# Shaping a minibinder against a ketosteroid isomerase-like protein

The binder covers a largely nonpolar patch on its target, a ketosteroid isomerase-like protein from Pseudomonadota. A proline-rich loop lies beside a helical stretch whose glycines leave the backbone exposed, with charged side chains at the rim. The 71-residue minibinder meets this surface with its second and third helices.

Target sequence: MGADMETRLRALEDEAEIQRLAARFSDAVNERDVVAFRSLWADQDAVWEIGEPLPPRSEGRDAIVGMLEGLFVVKHYFMQMTHTGVIDIDGDRATARFAIREHGRGEDTFYDDELVRQPDGWRFRRRSYLYRFLDQGPFPGNTYPVRPR

Starting binder: LEEKKKRYEALKERVKNVQTPEEARDLVQEAFKLIKEVVAAGDSPEVKELQTLISDAFLDAIDVYFEKKNQ

The predicted pose of the binder on its target:
């Protein structure tokens, strides 16, 4: 019971941490918090993949931050909502899939993720962004600042 | 900055003449690379204006990509 209970508690803690990591990703993107965004990625071998026609692969945390900064230039409004993910944990590695809704370009997408446990917590090793729906029109309506720039 | 303006003008013209989704994809990626280079050049009014122009070409190329992909 004791060792079995500890194993079950760790599994729950790991799932909760991975769900929070995905939520922190959307929060960092929505707030344009590049420092927080960078911190979500593995120290080594991090890869961000985005579907065509965008550049398909950013390798390493610096390239990943550069990709994000470029995306901010092309979008003056952007809001990402991450839904609860389907998570599979295997020791110090995990895979996940998160359904994503984005407002500002009208996208329904998925992230397929690979995660690794580092000494200071779980991190994204690979995030692959897959389109399901794209609205190509201009963003209708009005935007309001949530936080001054 | 003058070299980046020339690259923008060439890119804008190429987007008008795209025939395939692969050509549009390549132009999207070229525009994105150019945006990152212009962002690194600073935030003067001239740089900001060029960012806007390249962003418009980038979005046009994306629209063309999906238009051609759906044909």
């Amino acid at each position: 019971m004791g060792a079995d209970m500890e194993t079950r508690l760790r599994a729950l803690e790991d799932e909760a941490e991975i769900q929070r990591l995905a939520a922190r990703f959307s929060d960092a993107v929505n707030e344009r918090d590049v420092v927080a965004f960078r911190s979500l990625w593995a120290d080594q071998d991090a890869v961000w993949e985005i579907g065509e026609p965008l550049p398909p692969r950013s390798e390493g945390r610096d390239a990943i931050v550069g990709m994000l900064e470029g995306l901010f230039v092309v979008k003056h409004y952007f809001m990402q909502m991450t839904h609860t993910g389907v998570i599979d944990i295997d020791g110090d590695r995990a895979t996940a899939r998160f359904a994503i809704r984005e407002h500002g370009r009208g996208e329904d997408t998925f992230y397929d993720d690979e995660l690794v446990r580092q000494p200071d917590g779980w991190r994204f090793r690979r995030r692959s962004y897959l389109y399901r729906f794209l609205d190509q029109g201009p963003f209708p309506g009005n935007t309001y600042p949530v936080r001054p720039r | 900055l003058e070299e980046k303006k020339k690259r923008y003008e060439a890119l804008k013209e190429r987007v008008k003449n795209v025939q395939t989704p692969e050509e549009a994809r390549d132009l999207v990626q070229e525009a994105f690379k150019l945006i990152k280079e212009v962002v690194a050049a600073g935030d003067s009014p001239e740089v900001k204006e060029l960012q806007t122009l390249i962003s418009d070409a980038f979005l046009d190329a994306i629209d063309v990509y999906f238009e051609k992909k759906n044909q």

All structures here are computed, and every outcome comes from comparing predicted interfaces, with nothing measured. Each round makes one swap in the binder, on the running best.

## The binder's second helix

Round 1. Binder F32 sits in the middle of the patch. What does F32Y do to the starting design?

Result: The tyrosine version is a poorer predicted binder. Phenylalanine rests against target P55, M67, G70 and L71. Tyrosine hydrogen bonds to the backbone of M67 but loses L71, while binder S55 trades its packing on target V74 for a backbone hydrogen bond. A polar group probably fits badly in this greasy site, even with a partner.

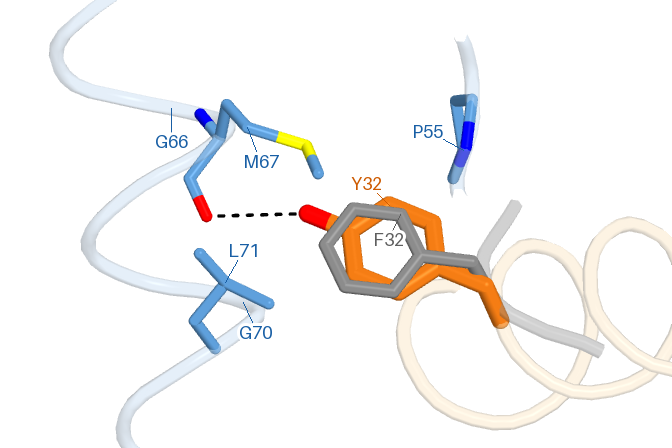
F32Y beside target P55, G66, M67, G70 and L71, with the old side chain in gray, the new one in orange and the target's residues in blue. Each close-up shows one of several predicted models, with close polar atoms joined by dashes; the discussion ignores those that don't recur across predictions.

Round 2. Binder R25 faces the target's proline-rich loop. How does R25L fare?

Result: The prediction is about level, so arginine stays. Leucine still lies against target E52 and P53 but cannot form arginine's salt bridge with E52. Binder V28 also slips off target L54, and binder Y65 stops packing on E52. The salt bridge appears dispensable here.

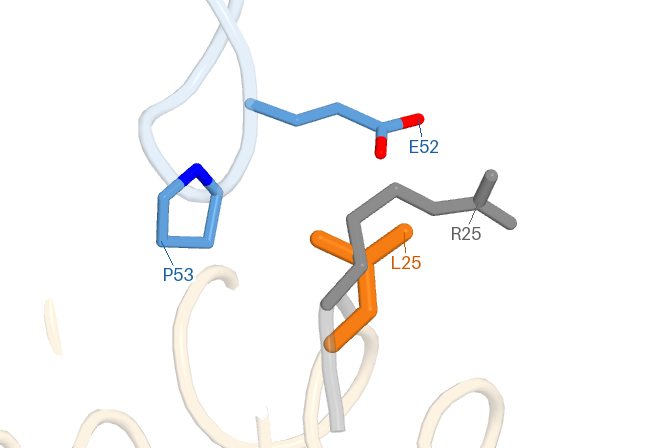
R25L next to target E52 and P53.

Round 3. What happens with F32M, which puts a flexible chain in place of the central ring?

Result: The swap is disfavored by the calculation, and the starting design remains the running best. Methionine keeps target M67, G70 and L71 but lacks the ring's contact with P55. In this setting it may cover too little of the space between the target's loop and helix.

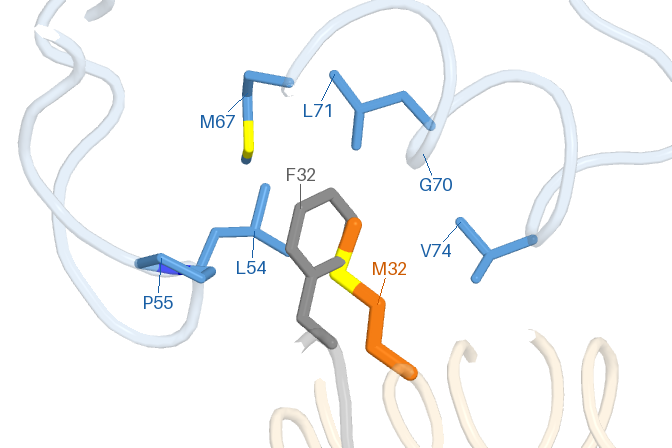
F32M among target L54, P55, M67, G70, L71 and V74.

Round 4. Binder V28 nestles against the same loop. What is the effect of V28Y?

Result: The modelled interface deteriorates. Valine touches target P53 and L54, whereas tyrosine keeps only P53 and hydrogen bonds to its backbone. Binder Q29 loses its own bond to that backbone and its contact with target P55, and binder R25 leaves P53. Although binder F32 gains target V74, the large ring seems to crowd its neighbors off the loop.

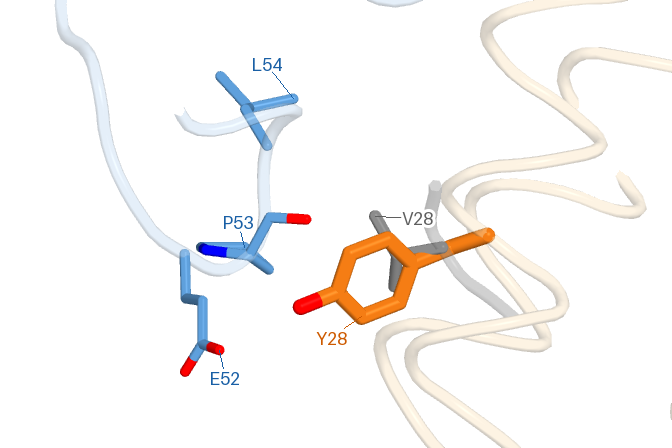
V28Y against target E52, P53 and L54.

Round 5. Binder K36 lies one helical turn beyond F32. Where does K36Q leave the design?

Result: Predicted affinity is higher, and K36Q becomes the running best. Lysine only grazes target G66 and G70, while glutamine hydrogen bonds to the backbone of G66. Glycine has no side chain to shield the backbone, so a slim, neutral amide plausibly settles there more easily than a long, charged lysine.

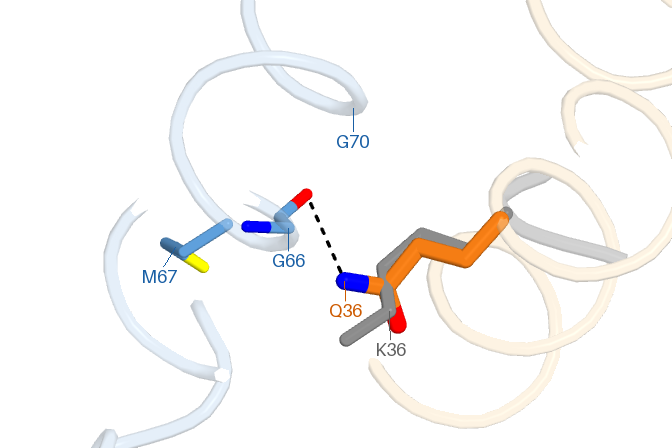
K36Q near target G66, M67 and G70.

Round 6. With Q36 in the binder, what does F32M do?

Result: This time methionine comes out ahead in the prediction, making F32M/K36Q the running best. It holds all of phenylalanine's partners, target P55, M67, G70 and L71, and adds V74. Binder I35 gains target G70, binder F66 gains target Q136, and binder Q36 now rests on target G66 without the hydrogen bond.

The only sequence difference from round 3 is at binder position 36, so the value of methionine depends on that neighbor. Glutamine may let the helix sit where the flexible chain can fill the site.

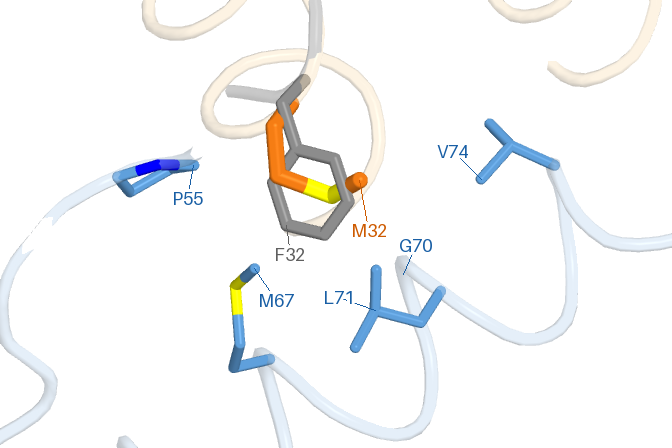
F32M surrounded by target P55, M67, G70, L71 and V74.

Round 7. Binder Q29 runs alongside the target's loop. How does Q29M compare?

Result: Methionine is disfavored by the calculation, so glutamine is kept. In the running best, Q29 hydrogen bonds to the backbone of target P53 and L54 and lies against L54 and P55. Methionine retains the packing and extends it to P56, but cannot make those bonds. Binder I62 regains target P53 and binder Y65 bonds to target E52, yet these gains apparently do not make up for leaving the loop's backbone without its partner.

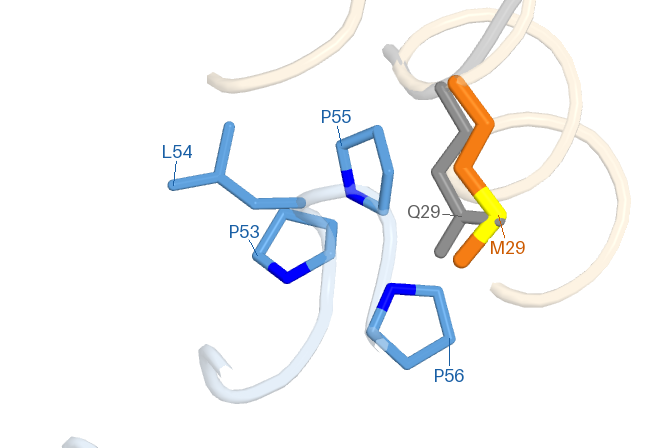
Q29M along target P53, L54, P55 and P56.

## The rim of the patch

Round 8. Binder L59, on the third helix, sits at the edge of the interface. What follows from L59Y?

Result: The design comes out behind in the prediction. Leucine hardly reaches target V74, whereas tyrosine packs against V74 and R105 and hydrogen bonds to the V74 backbone. These added contacts do not explain the outcome, and L59 stays.

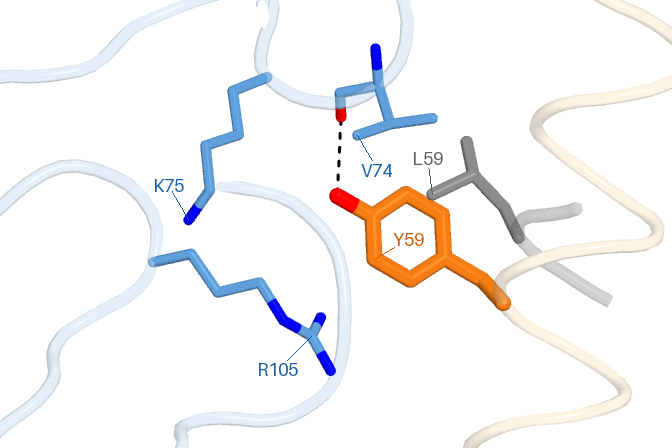
L59Y beside target V74, K75 and R105.

Round 9. Binder Q36 rests on the target's helix. What does Q36H change?

Result: Predicted affinity is far lower. Histidine replaces glutamine's packing on target G66 with a bond to its backbone and a contact with G70. Meanwhile binder M32 loses target V74, binder I35 loses G70 and binder F66 loses target Q136, all contacts gained in round 6. New ones elsewhere, including a salt bridge from binder D63 to target R105, do not compensate.

The rigid ring may disturb the close fit of the helices. A hydrogen bond to target G66 is evidently not enough to account for glutamine's advantage.

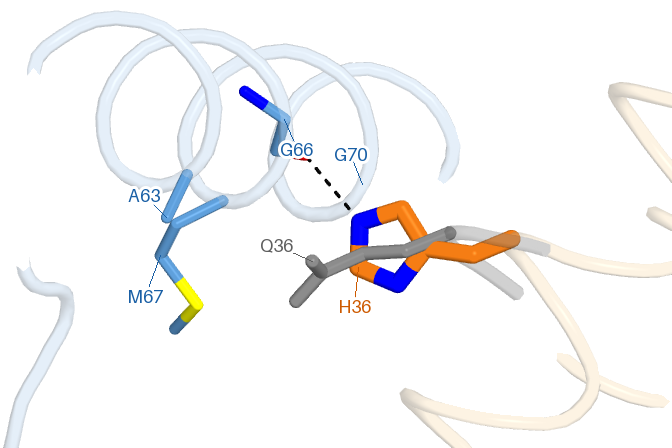
Q36H near target A63, G66, M67 and G70.

Round 10. Binder Y65, late in the third helix, meets the target's loop. How does Y65F fare?

Result: The calculation has no clear preference, and the running best stands. Tyrosine lies on target P53, while phenylalanine touches both P53 and E52, and binder I62 picks up P53. The hydroxyl, which bonds to E52 in the starting design but not in the running best, seems to matter little.

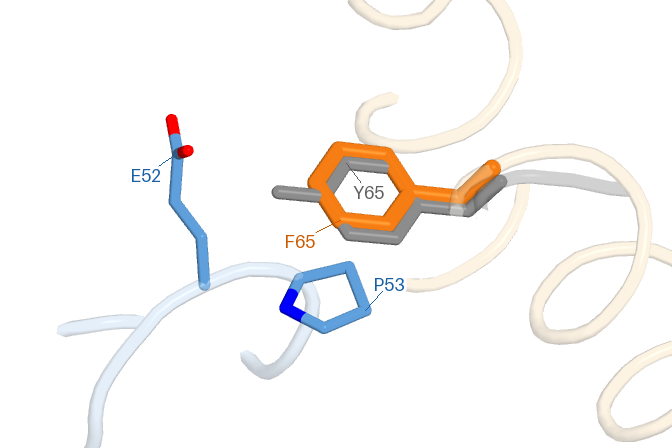
Y65F against target E52 and P53.

Round 11. What is the effect of Q51K, toward the other end of the binder's third helix?

Result: Predicted affinity is essentially unchanged, so Q51 remains. Both side chains lean on target V73, probably through their hydrocarbon stems, which would make the tip unimportant. A salt bridge appears between binder D63 and target R105 without evident benefit.

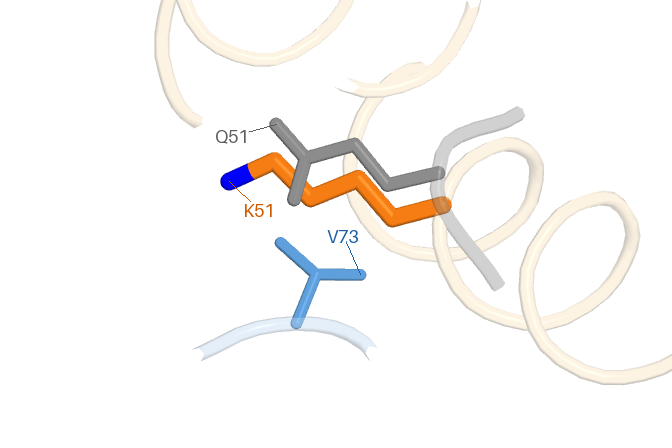
Q51K next to target V73.

Round 12. One turn along the binder's helix, what does S55T do?

Result: The modelled interface holds steady, and the swap is not carried forward. Serine only brushes target V73 and V74, while threonine, with its extra methyl group, packs on V74. That added contact is presumably too small to count.

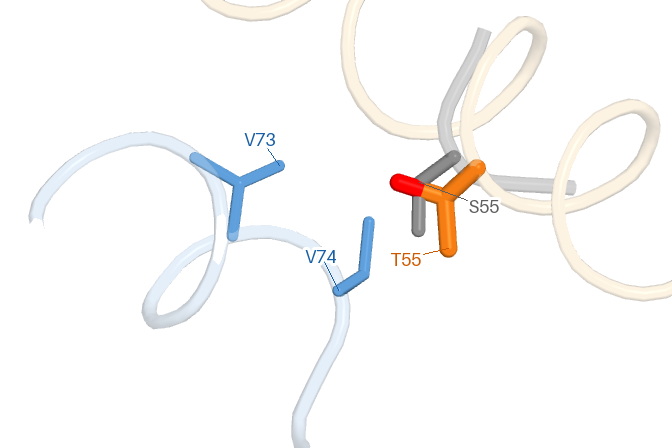
S55T beside target V73 and V74.

Round 13. Binder D63 lies near target R105. Where does D63T leave the design?

Result: The two versions are about even in the prediction, and aspartate stays. It makes only a glancing contact with R105, and threonine has no stable contact with the target. As in round 11, this charge pair appears to contribute little.

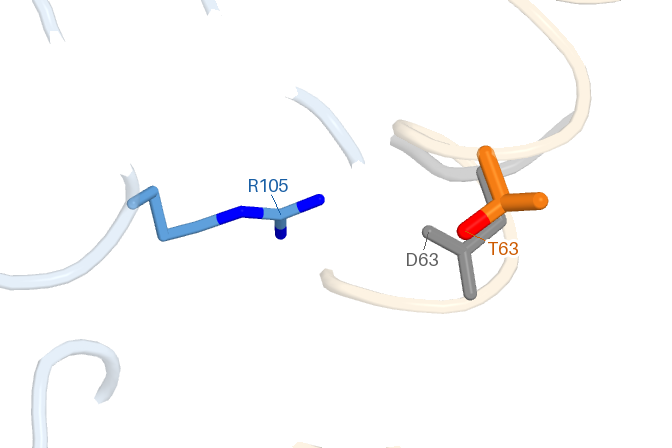
D63T near target R105.

## The target's loop and the central site

Round 14. What happens when R25F places a ring beside the target's loop?

Result: The variant is a poorer predicted binder and is set aside. Phenylalanine keeps target E52 and P53 and adds P56, without the salt bridge. Binder V28 loses target P53 and L54, and binder Q29 loses its bond to the P53 backbone, although binder I62 and Y65 gain loop contacts. Leucine also gives up the salt bridge in round 2, at no clear cost, so the likelier trouble is the ring displacing its neighbors.

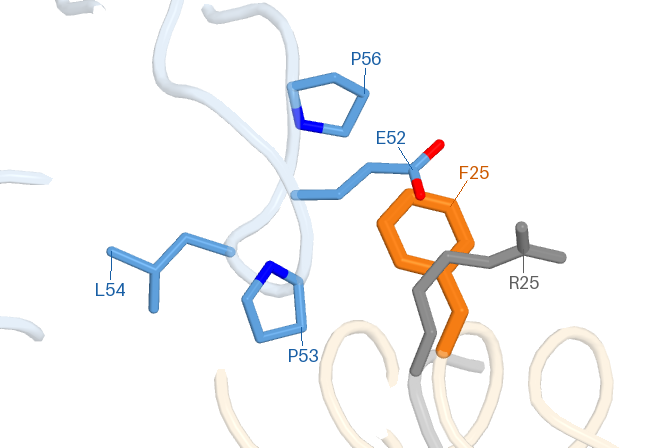
R25F with target E52, P53, L54 and P56.

Round 15. How does Y65W, a larger ring on the binder's third helix, compare?

Result: The prediction hardly moves, and tyrosine is retained. Tryptophan adds target E52 to tyrosine's contact with P53. Binder I62 gains P53 as binder F66 loses it. With all the tested rings performing alike, this position seems to have room to spare.

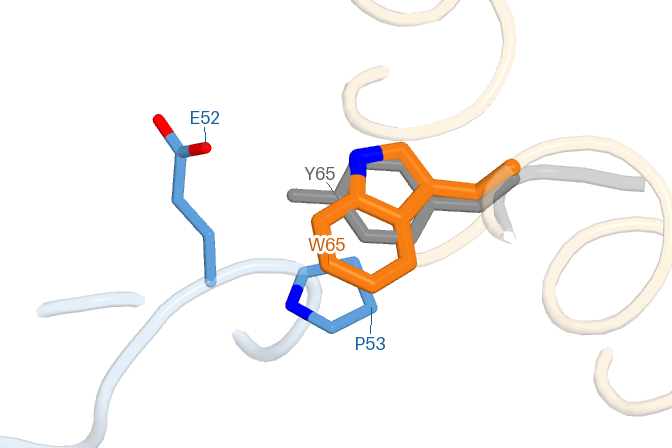
Y65W against target E52 and P53.

Round 16. What does M32H do at the center of the interface?

Result: The modelled interface deteriorates sharply, so methionine stays. Histidine keeps target P55, M67 and G70 but no longer packs on L71 or V74, bonding to the L71 backbone instead. Binder Q36 bonds to the backbone of target M67, and binder F66 loses target Q136. As with tyrosine in round 1, backbone bonds seem a poor exchange for nonpolar packing here.

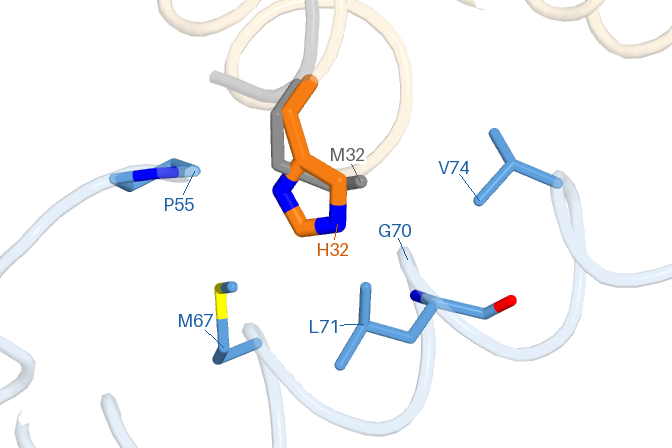
M32H among target P55, M67, G70, L71 and V74.

## The resulting interface

The best design overall is F32M/K36Q, from round 6. It is a far better predicted binder than the start, and its interface is modelled with confidence.

Final binder: LEEKKKRYEALKERVKNVQTPEEARDLVQEAMKLIQEVVAAGDSPEVKELQTLISDAFLDAIDVYFEKKNQ

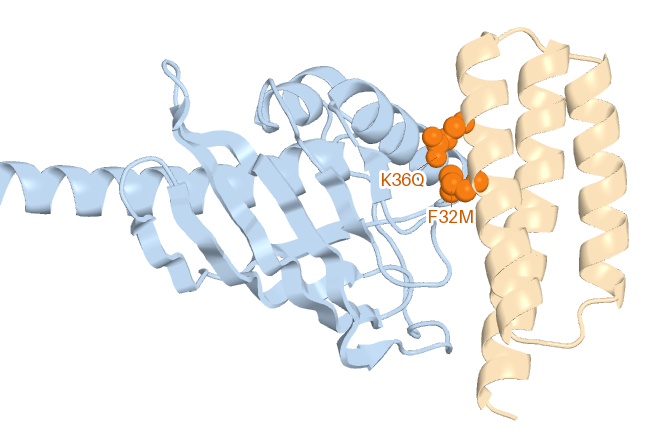
The whole final complex, with the target in pale blue, the binder in pale orange and the side chains changed by F32M/K36Q as orange spheres.

## What this target wants from a binder

The predictions favor a nonpolar side chain at binder position 32, covering target P55, M67, G70, L71 and V74. Methionine is preferred when position 36 is glutamine, and phenylalanine when it is lysine, so the two positions are best chosen together. At position 36, over target G66, neutral glutamine is the favored choice.

On the target's loop, the calculation favors a compact V28 and an amide at binder position 29 that bonds to the backbone of target P53 and L54. Binder I35, F58 and F66 supply further nonpolar contact, though no swap tests them. Positions 51, 55, 63 and 65 tolerate the alternatives tried, as does position 25 with leucine.

The predictions argue against polar rings at binder positions 32 and 36, bulky aromatics at 25, 28 and 59, and removing the amide at 29. An extra hydrogen bond or salt bridge is no reason by itself to expect tighter binding, especially when it comes with lost packing at the center or along the loop.